Client: The target is a putative HD phosphohydrolase from Cocleimonas, possibly just one domain of it. What is the site like?

Consultant: It spans several helices and a short loop, mixing charged, polar and hydrophobic side chains. The structures and binding effects we discuss are computed by a prediction model, so they are plausible guesses rather than measurements.

Client: The target sequence is: MRKISELQAFYTPDNQNKYNEALSQLQHAVQVAKLAEQNFATDAQIAACLLHDIGHLIFDTDLTLEDRDDVHEVHGAIILSQFFGPEVFQPVRYHVEAKRYLCTIDSHYYNDLSPTSKQSLKLQGGRYQNTQQIKAFENKPYFKEAVQLSRFDDCGKTSENSNADFDHYLPLLNSLHAYAS

The starting nanobody, numbered sequentially rather than by an antibody scheme, is: QVQLVESGGGLVQPGGSLRLSCAASGFTISGYRMAWFRQAPGKEREGVSWLPGRLGLTTYVDSVKDRFTISRHNANNTVYLQMNMLKPEDTAIYYCAAVEQRTFVESIEDLPYWGQGTQVTVSS

The first round pairs L57W in CDR2 with I108Y in CDR3. What happens?

Consultant: Predicted binding is about the same, so neither is kept. L57 rests against target H168; tryptophan hydrogen-bonds to that backbone and reaches E37, I46, Y169 and L172. Position 108 stays peripheral. Binder W50 gains contacts with target E37, but binder Q101 loses its hydrogen bond to D43. More contact brings no net benefit here.

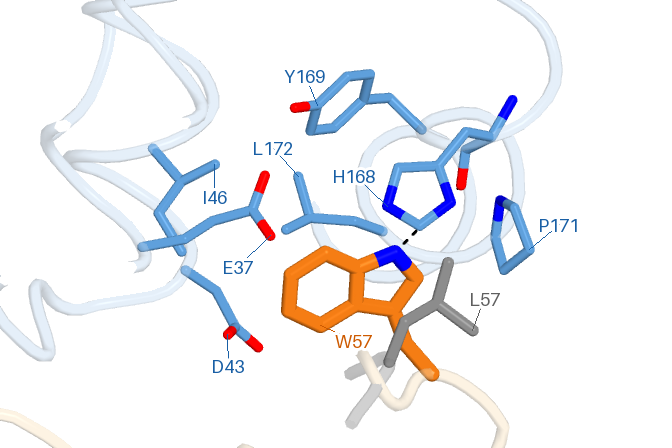
L57W near target E37, I46, H168 and L172, with the old side chain gray, the new one orange and target residues blue. These views use one predicted model apiece and draw its polar contacts as dashes; the text goes by what most predictions agree on, which may be fewer bonds.

Client: What about R102I in CDR3?

Consultant: It is level by the score and is dropped. Arginine lies against target Y179, whereas the shorter isoleucine only grazes T42. Binder R54 gains a hydrogen bond to target S175, while binder W50, L55 and T59 lose contacts, so gains and losses may cancel.

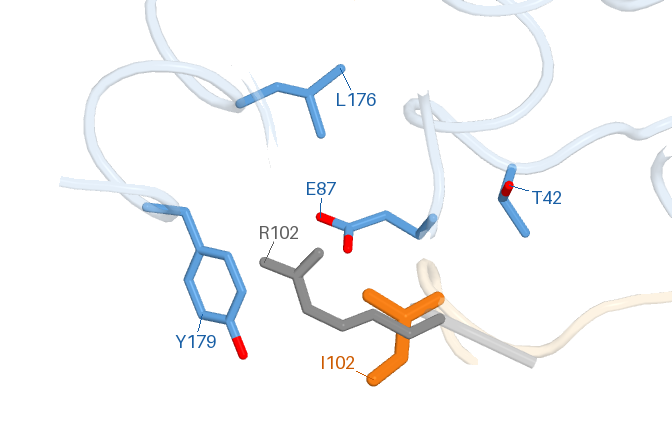
R102I with target T42, E87, L176 and Y179.

Client: And F104A, in the same loop?

Consultant: That is predicted to destabilize the complex greatly, and we discard it. The phenylalanine ring lies across target K144, E145 and Q148, whose long side chains offer nonpolar stretches. The alanine variant cannot be placed reliably, suggesting that the ring is an anchor.

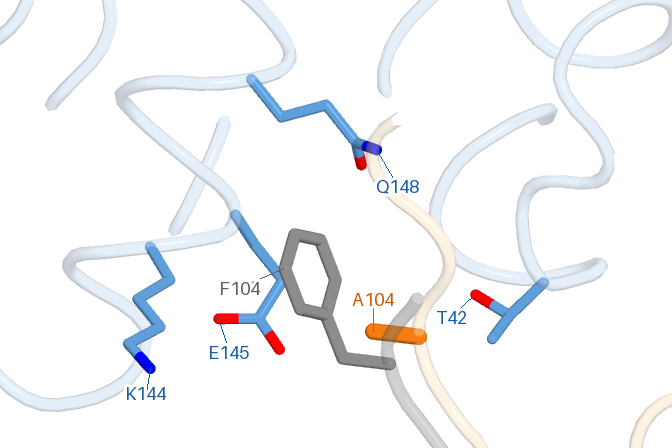
F104A with target K144, E145 and Q148.

Client: How does S30R/E106I fare?

Consultant: Predicted binding is far weaker, so both go. S30 in CDR1 has no lasting target contact, while E106 in CDR3 forms a salt bridge with target K144, which isoleucine cannot do. The variant's pose is uncertain, and this round cannot separate the two effects.

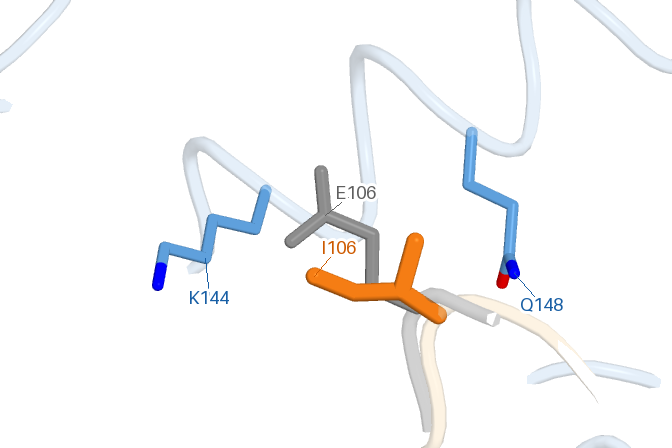
E106I with target K144 and Q148.

Client: Suppose we make R33K/L111E?

Consultant: The pair is far inferior by the score and is rejected. R33 in CDR1 hydrogen-bonds to the target's F40 backbone and leans on F40 and T42; L111 in CDR3 also touches F40. No dependable pose emerges. Lysine lacks arginine's flat, multi-donor tip, and glutamate puts charge beside an aromatic ring, so either could be responsible.

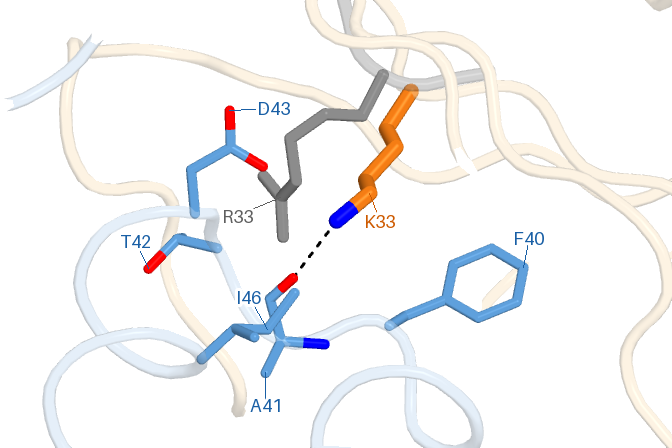
R33K with target F40, A41 and T42.

Client: What does R102K do?

Consultant: It is predicted to stabilize the complex and becomes the working design. Where arginine rests on target Y179, lysine hydrogen-bonds to it. Binder T59 also settles against target E37, although binder Q101 loses its bond to D43. Lysine's flexible amine may suit the tyrosine better than either arginine or isoleucine does.

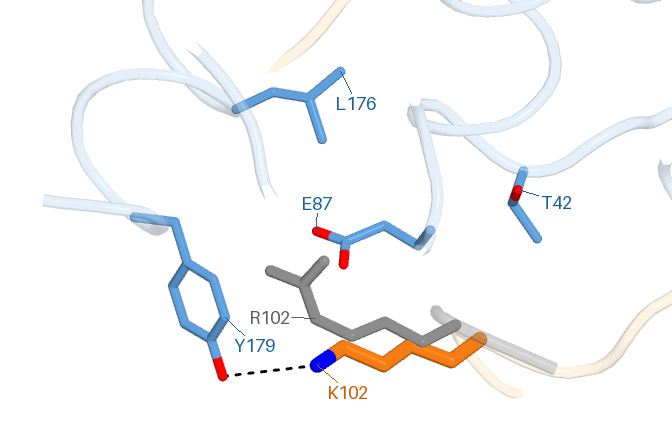
R102K with target T42, E87, L176 and Y179.

Client: On that background, what about L57R?

Consultant: Predicted binding is essentially unchanged, and leucine stays. It now nestles against target H168, Y169 and L172; arginine keeps only H168, adding a hydrogen bond. The salt bridge from binder E106 to K144 is present in this variant, but binder T59 leaves E37 and I108 leaves N39. Position 57 seems tolerant.

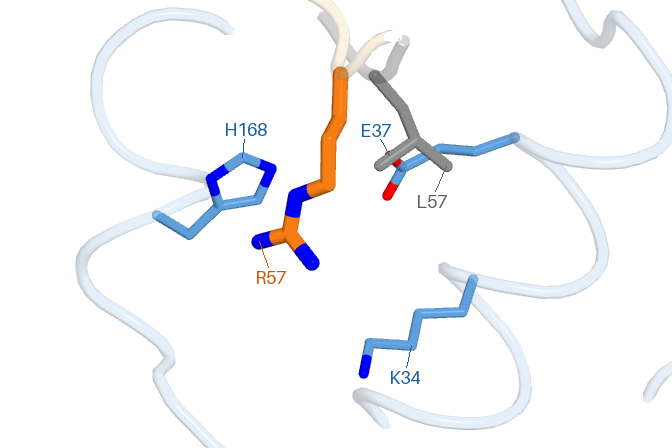
L57R with target K34, E37 and H168, the old binder laid onto the new pose.

Client: And Q101E/V105P in CDR3?

Consultant: Together they are predicted to destabilize the complex severely, so neither is retained. Q101 skims target T42 and D43, and V105 bonds through its backbone to target Q148. The variant has no trustworthy placement. Glutamate might repel D43, and proline, rigid and lacking an amide hydrogen, might disrupt the backbone bond.

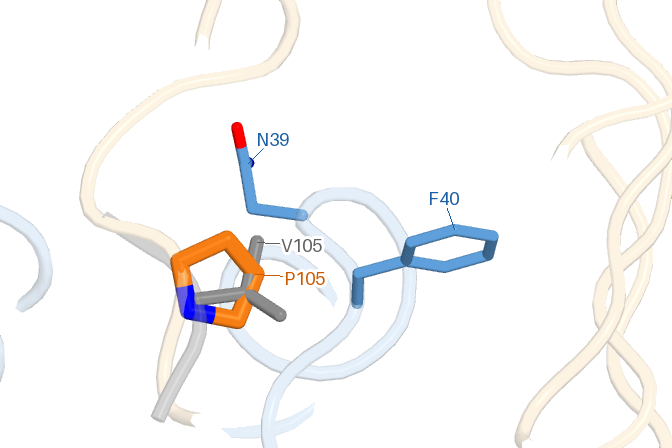
V105P with target N39 and F40.

Client: What follows from R33D alone?

Consultant: Predicted binding is much weaker, and arginine stays. The pose becomes uncertain. Short, negative aspartate probably cannot replace arginine's hydrogen bond to the target's F40 backbone or its packing against F40 and T42.

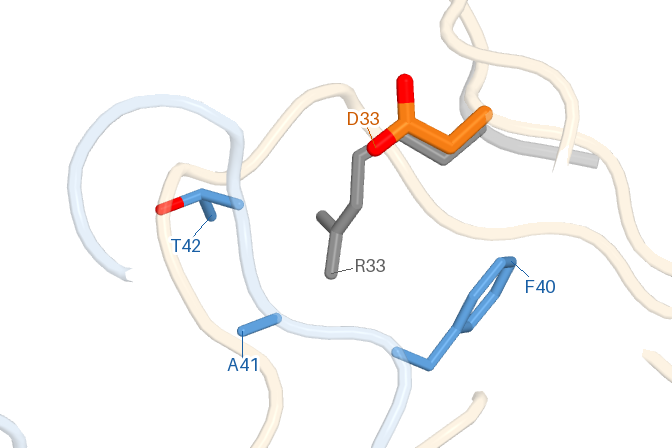
R33D with target F40, A41 and T42, the variant laid onto the earlier design's pose.

Client: How about V99T/F104Y in CDR3?

Consultant: By the score it is far inferior, so we leave it. Position 99 still touches target F40, and 104 still covers K144, E145 and Q148, so the contacts do not explain the drop. Each substitution introduces a hydroxyl, which could be costly to bury, but neither is isolated.

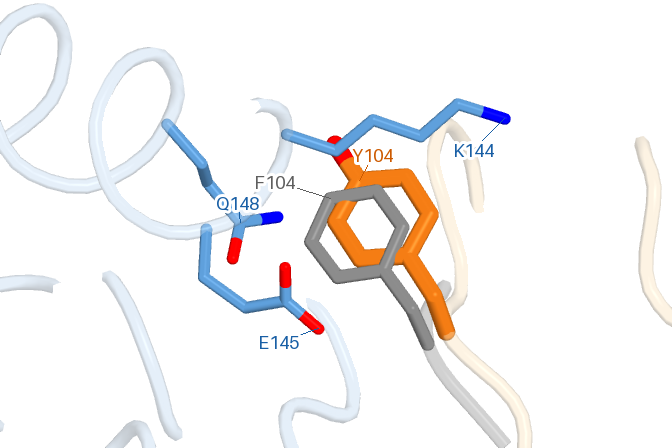
F104Y with target K144, E145 and Q148.

Client: What comes of P52R/A98T?

Consultant: Predicted binding is stronger, and both join the working design. P52 in CDR2 hardly reaches target D43; arginine forms salt bridges with E37 and D43 and lies against I46. Position 98, at the base of CDR3, goes from no steady contact to brushing target F40. Binder R54 engages Y179, and binder L57 trades H168 and Y169 for P171. Charge pairing is a plausible cause, though threonine may contribute.

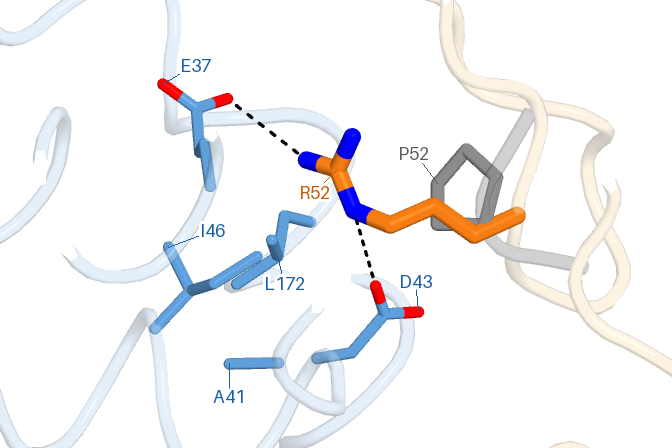
P52R with target E37, A41, D43, I46 and L172.

Client: And L55V in CDR2?

Consultant: It scores about evenly and is not adopted. Leucine just grazes target S175, while valine rests on P171, apparently an equivalent exchange.

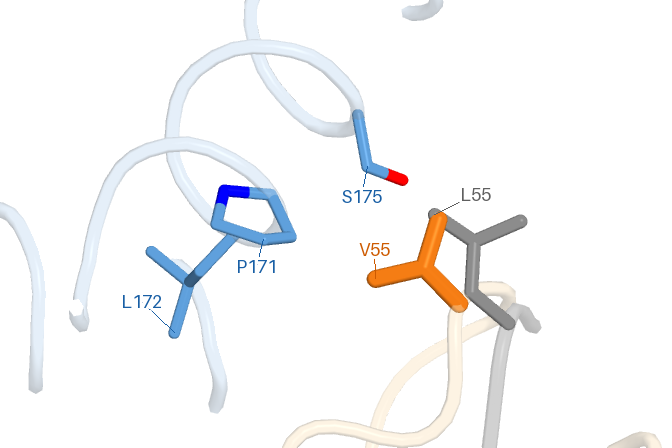
L55V with target P171, L172 and S175.

Client: What about E106I by itself?

Consultant: It is predicted to destabilize the complex, so glutamate remains. Here E106 makes a backbone hydrogen bond to target Q148; isoleucine scarcely touches it, though binder L55 gains contact with S175. The branched side chain may shift the loop. The loss is smaller than with S30R/E106I, but the background differs too.

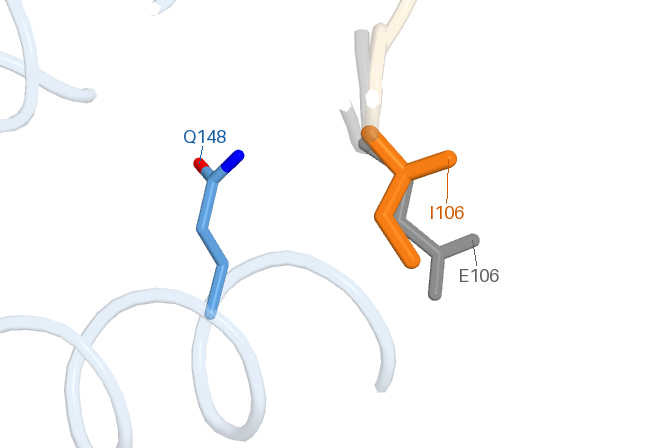
E106I with target Q148.

Client: What does L55A give?

Consultant: Predicted binding holds roughly steady, and we keep leucine. Its faint contact with target S175 disappears, while the binder's framework D62 gains a salt bridge to K34. Like valine, alanine suggests that position 55 contributes little.

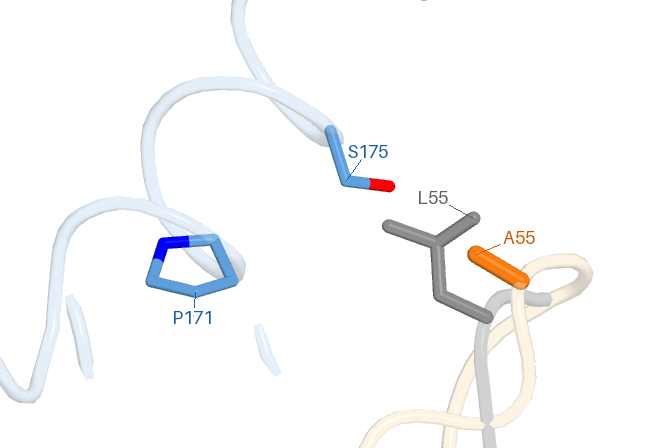
L55A with target P171 and S175.

Client: And G53V in CDR2?

Consultant: It is superior by the score and enters the working design. Glycine lightly touches target D43, yet valine has no steady target contact. Instead, binder R33 and R52 gain hydrogen bonds to the target's A41 backbone, and binder W50 to the Q38 backbone. Binder R54 releases Y179, and L57 releases P171. Valine may act indirectly, restricting the loop so its neighbors sit better.

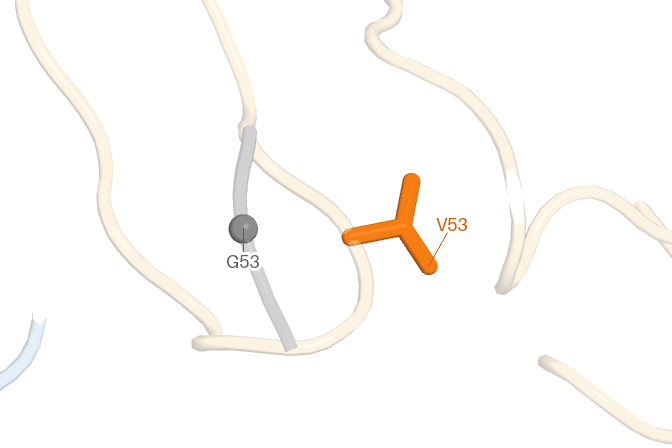
G53V, with the old binder laid onto the new pose and no target residue close enough to draw.

Client: Which design comes out best overall?

Consultant: The one carrying P52R/G53V/A98T/R102K, with a confidently modelled interface and far stronger predicted binding than the start. Its sequence is: QVQLVESGGGLVQPGGSLRLSCAASGFTISGYRMAWFRQAPGKEREGVSWLRVRLGLTTYVDSVKDRFTISRHNANNTVYLQMNMLKPEDTAIYYCATVEQKTFVESIEDLPYWGQGTQVTVSS

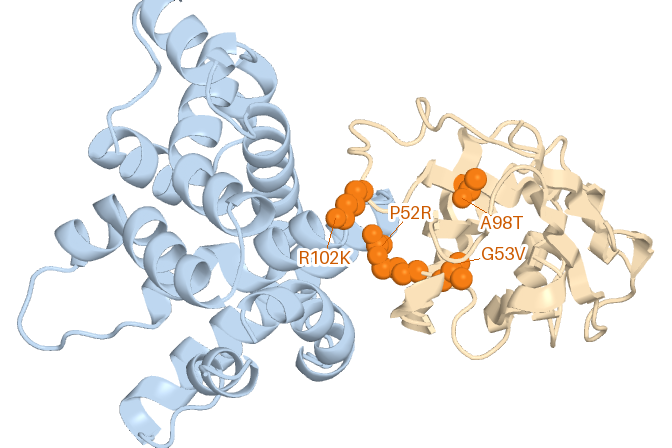
The final complex, target pale blue and binder pale orange, with side chains that differ from the start as orange spheres.

Client: So what does this target want from a binder?

Consultant: The predictions favor surrounding target F40 with nonpolar surface from binder A35, W50, V99 and L111, while R33, W50 and R52 hydrogen-bond to the nearby target backbone. They favor arginine at binder 52 facing target D43, and F104 across target K144, E145 and Q148, with the backbone of binder V105 holding Q148. Lysine at binder 102 and valine at 53 also help, though neither holds the target directly in the final model. Binder positions 55 and 57 look permissive.

The predictions argue against an acid at binder 33, alanine at 104 and isoleucine at 106. Added polarity at 99, 104 or 111, lysine at 33, glutamate at 101, proline at 105 and arginine at 30 also call for caution, though each was disfavored only as part of a pair.